Student: How does an antibody grip a site where greasy strand residues and backbone hydrogen-bonding groups lie among charged side chains? The target is a polymerase beta nucleotidyltransferase domain-containing protein from the FCB group.

Target sequence: MNEIDQIIKNYDPEKVILFGSRVKSNSKEDSDYDFLIIKDTKTRRLNRREEALEGIYLKVPIDLLILTPEEIEYLKKMKSEFLKEILDEGVVVYEKR

Starting Fv: VH: QVQLVQSGAEVKKPGASVKVSCKASGYIYGSPQSHWVRQAPGQGLEWMGRINLLTGATKYAPRLQDRVTMTRDTSTSTVYMELSSLRSEDTAVYYCARLVWASGVIFLVWGQGTTVTVSS VL: DVVMTQSPLSLPVTLGQPASISCKSSQSLLKKKGNNYLNWFQQRPGQSPRRLIYKASDRASGVPDRFSGSGSGTDFTLKISRVEAEDVGVYYCMQDLKTPYTFGQGTRLEIK

Tutor: It has to cover nonpolar surface while giving polar groups partners. Nothing here is measured; all structures and binding effects are computed. H: and L: mark the binder's heavy and light chains, target residues have no prefix, and numbering is sequential along each chain. Each round mutates the best design so far, the parent.

Student: Rate H:Y29F, H:L54E and L:D58N together: do they help, hurt, or do neither?

Tutor: They are predicted to help, and this becomes the parent. H:Phe29 still lies against Val92 through Glu95, though the tyrosine's hydrogen bond to the Glu95 backbone goes. H:Glu54 gains a salt bridge to Lys15, despite nearing the like-charged Glu95, while L:Asn58 loses contact with Lys28. The pose shifts, and no single mutation can take the credit.

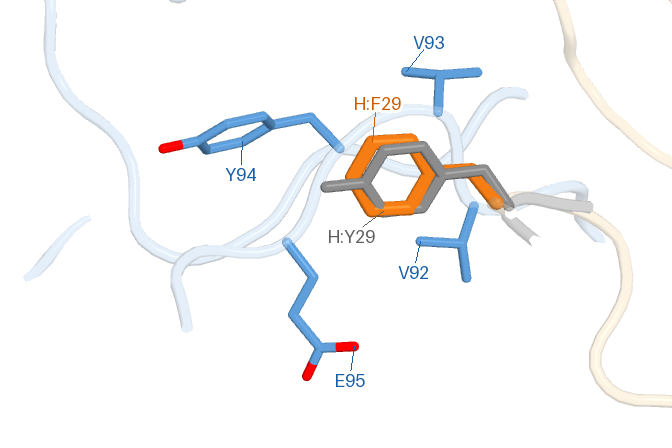
H:Y29F beside Val92, Val93, Tyr94 and Glu95, with the old side chain gray, the new one orange and target residues blue. Dashes in these pictures mark polar contacts in a single prediction; the text follows the consensus of the predictions, so the two can differ.

Student: Classify H:Q33H with L:K55F: affinity-enhancing, affinity-reducing or neutral?

Tutor: Neutral in the prediction, so the parent stays. H:His33 keeps the glutamine's hydrogen bond to the Asp88 backbone and adds bonding and packing with that residue. L:Phe55 grazes Arg22 in a shifted pose. The added contacts bring no evident gain.

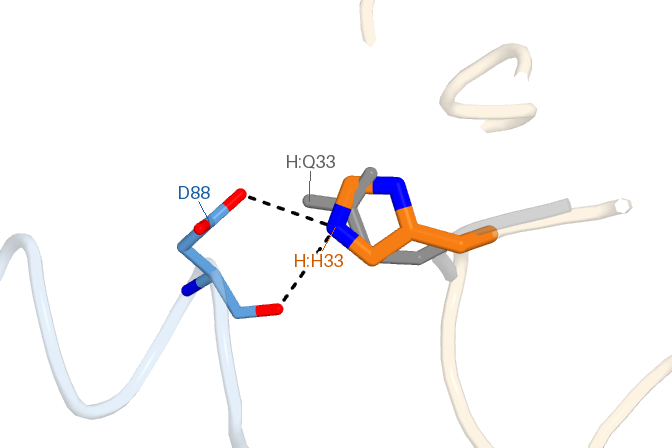
H:Q33H beside Asp88.

Student: Would H:P32V with H:E54N tighten or loosen the grip?

Tutor: Neither, as modelled, and the parent stands. The pose shifts, H:Val32 meets Asp88 more fully than proline does, and H:Ile106 settles against Val91. H:Asn54 gives up the Lys15 salt bridge, so gains and losses may cancel.

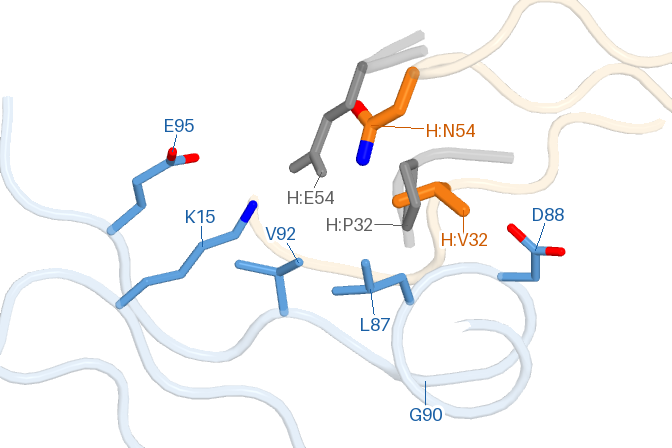
H:P32V and H:E54N with Lys15, Leu87, Asp88, Gly90, Val92 and Glu95.

Student: Relative to the parent, is H:G30W with H:Q33H tighter or looser?

Tutor: Far looser, by prediction. The parent's H:Gly30 hydrogen-bonds backbone to backbone with Val92, whereas this variant cannot be placed reliably. Since H:His33 is tolerated earlier, I suspect the tryptophan obstructs that close approach.

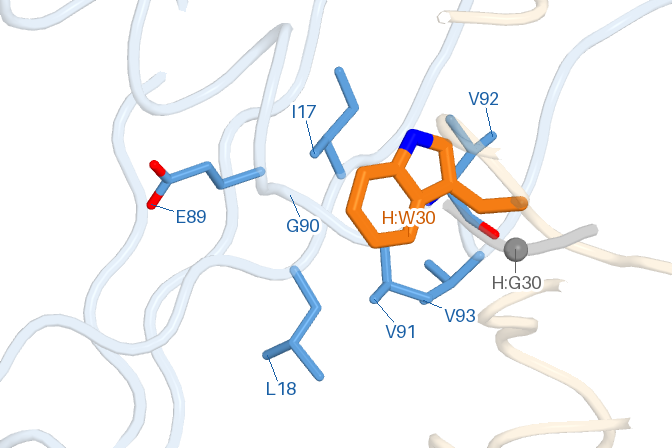
H:G30W laid onto the parent's pose, near Ile17, Leu18 and Glu89 through Val93.

Student: How do you rate H:G30Q with H:E54D?

Tutor: The pair is predicted to hurt badly, leaving no trustworthy pose. Even a flexible side chain may crowd the Val92 backbone bond, although the shorter H:Asp54 might also reach Lys15 less well.

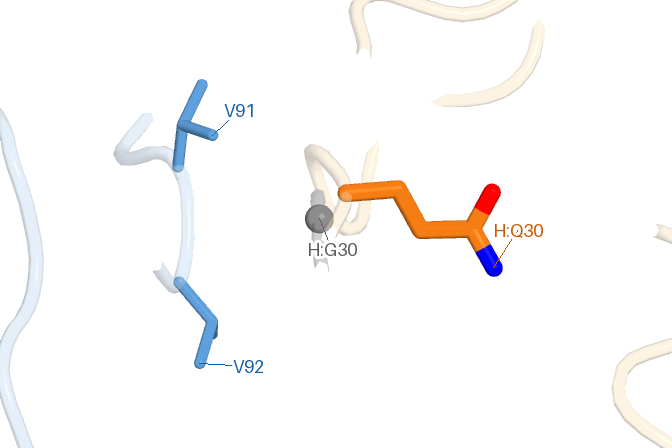
H:G30Q beside Val91 and Val92.

Student: How would you classify H:F29G with H:G104I?

Tutor: Strongly affinity-reducing, as computed, with no dependable pose. The ring covering Val92 through Glu95 disappears, and a branched side chain replaces the glycine near Met1. Either could be responsible.

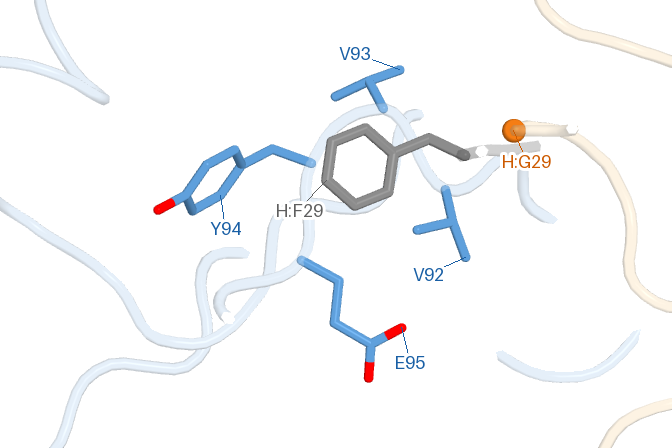
H:F29G beside Val92, Val93, Tyr94 and Glu95.

Student: Would H:S31H with H:W101Y tighten or loosen the hold?

Tutor: Loosen it, the prediction says. H:His31 turns serine's glancing contacts into packing along Glu89 to Val91 and a bond to the Asp88 backbone. H:Tyr101 keeps Val93 and hydrogen-bonds to Asp5, but loses tryptophan's contact with Leu18. New polar bonds may not repay lost nonpolar cover.

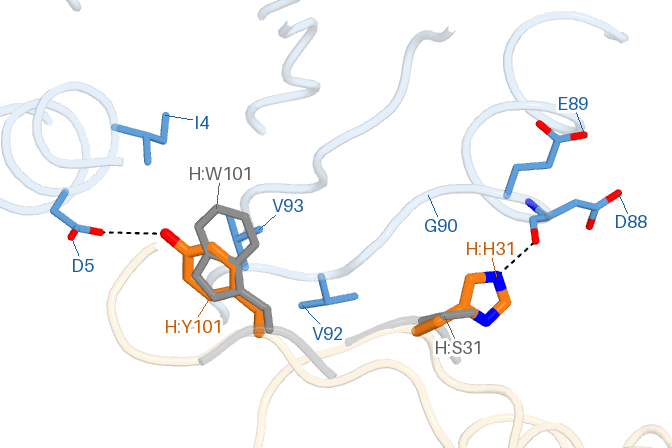
H:W101Y and H:S31H with Ile4, Asp5, Asp88, Glu89, Gly90, Val92 and Val93.

Student: Is H:Y27A with H:G104E a tighter or looser binder than the parent?

Tutor: Looser, as modelled. H:Ala27 drops tyrosine's faint contacts with Glu95 and Arg97. H:Glu104 rests on Met1 and bonds to its backbone, but brings negative charge near Asp5. That repulsion may count against it, even though the shifted pose adds contacts with Val23, Lys24 and Asn26.

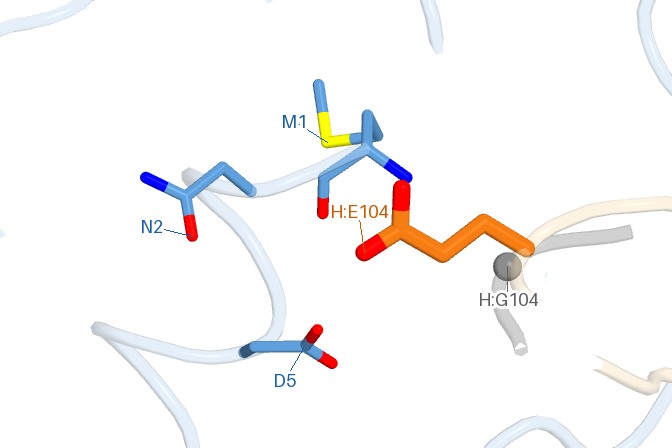
H:G104E beside Met1, Asn2 and Asp5.

Student: Does H:Y27N with H:F29D help, hurt, or make no difference?

Tutor: It hurts predicted binding greatly. H:Asn27 has no lasting contact, and H:Asp29 retains only Val93 from phenylalanine's broad footprint. A small charged group probably covers this strand poorly. The pose moves, and new light-chain contacts with Lys24 and Ser25 do not rescue it.

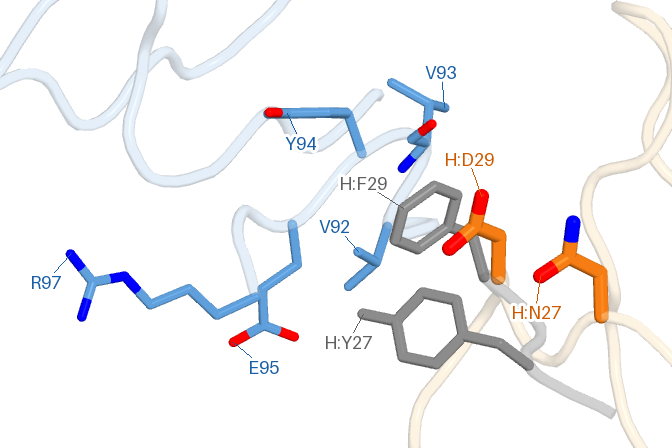
H:F29D and H:Y27N with Val92 through Glu95 and Arg97.

Student: Is H:S31T with H:P32M enhancing, reducing or neutral for affinity?

Tutor: Sharply reducing, by computation, and no convincing pose emerges. The parent's serine and proline only skim the surface between Leu87 and Val92. Larger residues may not fit there, or the loop may need proline's stiffness.

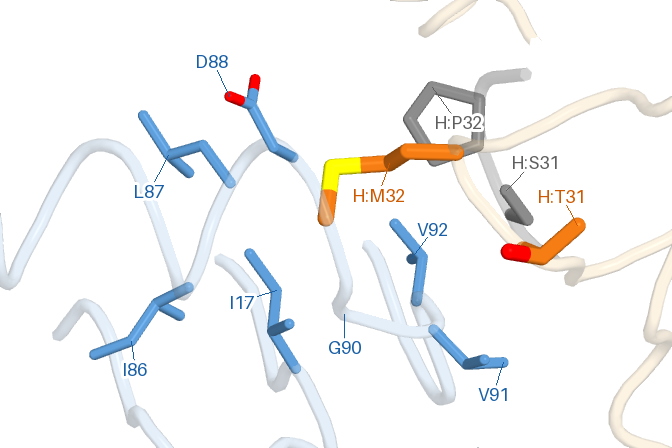
H:P32M and H:S31T near Ile17, Ile86, Leu87, Asp88 and Gly90 through Val92.

Student: What would H:G30L, H:W101I and L:K33S do to the grip?

Tutor: They are expected to loosen it greatly. With no reliable pose, the cause is uncertain. The glycine that bonds to Val92 again gains a side chain, the ring covering Leu18 and Val93 goes, and so does a lysine brushing Ser21 and Val23.

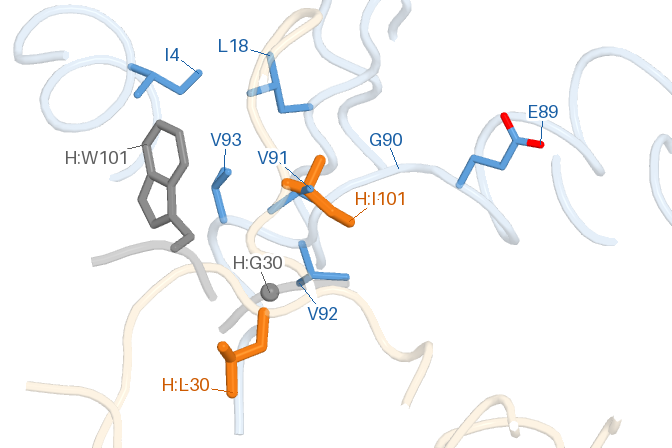
H:W101I and H:G30L laid onto the parent's pose, near Ile4, Leu18 and Glu89 through Val93.

Student: Against the parent, is H:S103G with H:I106V tighter or looser?

Tutor: Tighter in the prediction, and both mutations carry forward. H:Val106 sits against Val91, where isoleucine only grazes Leu18 and Val91, and H:Leu99 now joins it. Neither H:Ser103 nor H:Gly103 holds a steady contact. Trimming the loop may let it seat more closely.

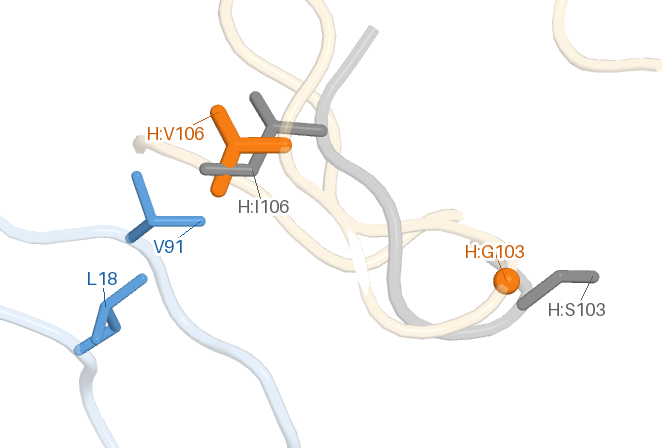
H:I106V and H:S103G with Leu18 and Val91.

Student: On that parent, rate H:S31F, H:P32S and L:N35F.

Tutor: They are predicted to hurt severely, and the binder has no credible placement. Phenylalanine cannot supply the side-chain hydrogen bonding of L:Asn35, which bonds to Ser21. Added bulk near Gly90 and the loss of proline are also plausible causes.

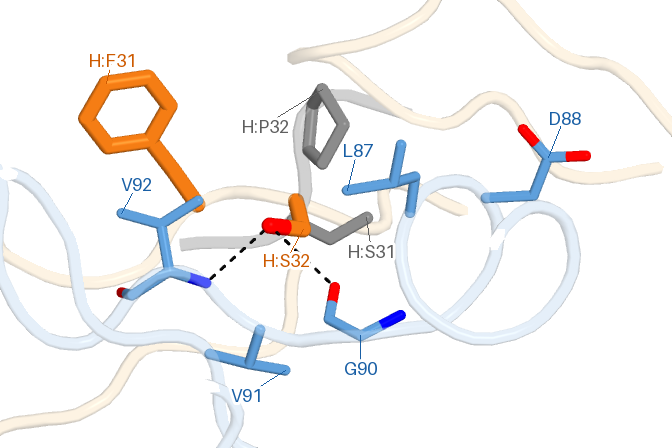
H:S31F and H:P32S with Leu87, Asp88 and Gly90 through Val92.

Student: Which class does H:L99F with H:W101F fall into?

Tutor: Strongly affinity-reducing, as modelled. The pose shifts, H:Phe99 loses leucine's hold on Val91, and H:Phe101 keeps Val93 but not Leu18. Both remain hydrophobic, which suggests that this patch is particular about shape.

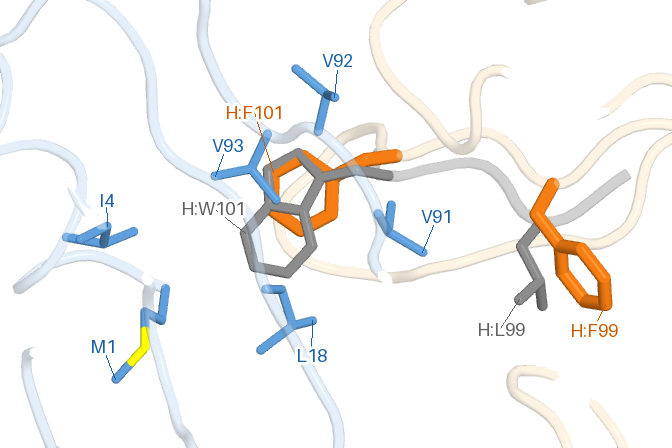
H:W101F and H:L99F with Met1, Ile4, Leu18 and Val91 through Val93.

Student: Would H:P32F with L:N58W tighten or loosen the grip?

Tutor: Loosen it greatly, by prediction. Where proline skims Leu87 and Gly90, H:Phe32 presses against Lys15, Ile17, Leu87 and Val92. L:Trp58 turns a faint contact with Arg22 into packing. These richer contacts do not explain the loss.

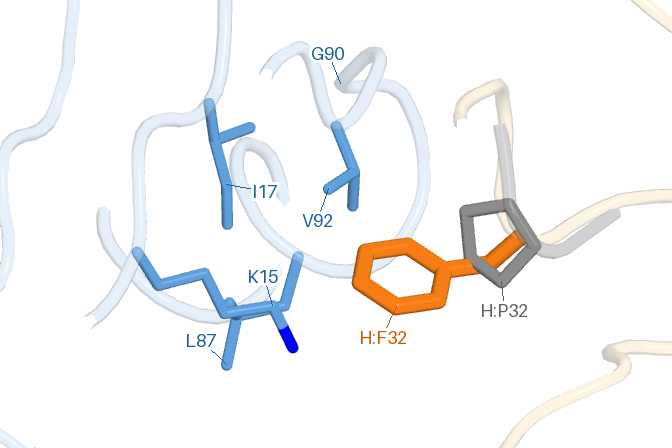
H:P32F among Lys15, Ile17, Leu87, Gly90 and Val92.

Student: Relative to the parent, is H:S31G with H:F107W tighter or looser?

Tutor: Tighter, as computed, and both are kept. H:Gly31 still brushes Gly90 through Val92 but leaves Asp88, which H:Pro32 now rests against. H:Trp107, like the phenylalanine, has no stable target contact. Glycine may let its loop settle, or tryptophan may act indirectly.

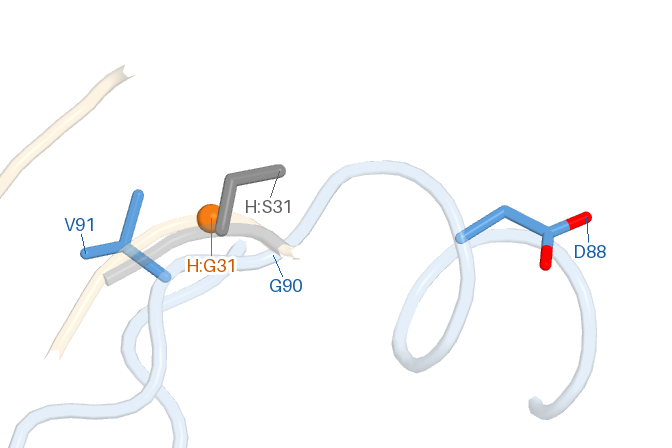
H:S31G beside Asp88, Gly90 and Val91.

Student: Which design is best overall?

Tutor: This one, carrying H:Y29F, H:S31G, H:L54E, H:S103G, H:I106V, H:F107W and L:D58N. It is predicted to bind far better than the start, with moderate confidence in the interface.

Final sequence: VH: QVQLVQSGAEVKKPGASVKVSCKASGYIFGGPQSHWVRQAPGQGLEWMGRINLETGATKYAPRLQDRVTMTRDTSTSTVYMELSSLRSEDTAVYYCARLVWAGGVVWLVWGQGTTVTVSS VL: DVVMTQSPLSLPVTLGQPASISCKSSQSLLKKKGNNYLNWFQQRPGQSPRRLIYKASNRASGVPDRFSGSGSGTDFTLKISRVEAEDVGVYYCMQDLKTPYTFGQGTRLEIK

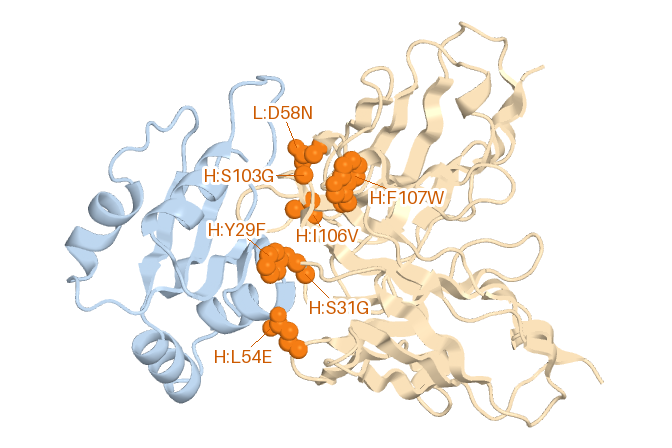
The whole final complex, with the target pale blue, the binder pale orange and side chains that differ from the start as orange spheres.

Student: So what does this target want from a binder?

Tutor: The predictions favor a close fit along the strand from Val91 to Glu95. That means an aromatic ring at H:Phe29, a backbone bond from H:Gly30 to Val92, aliphatic H:Leu99 and H:Val106 on Val91, and the large ring of H:Trp101 on Val93. Around this core, H:Pro32 and H:Gln33 engage Asp88, H:Gly104 bonds to the Met1 backbone, and polar L:Asn35 and L:Lys55 hydrogen-bond to the Ser21 loop.

Because the mutations come in groups, advice on single positions is inference. Still, the predictions favor keeping H:Gly30 and H:Gly31 small, and disfavor removing the H:Phe29 ring, shrinking H:Trp101, putting a large side chain in place of H:Pro32, or placing an acid near Asp5. Extra contacts alone are a poor guide here; the favored design has compact loops that bring well-shaped nonpolar side chains onto the strand.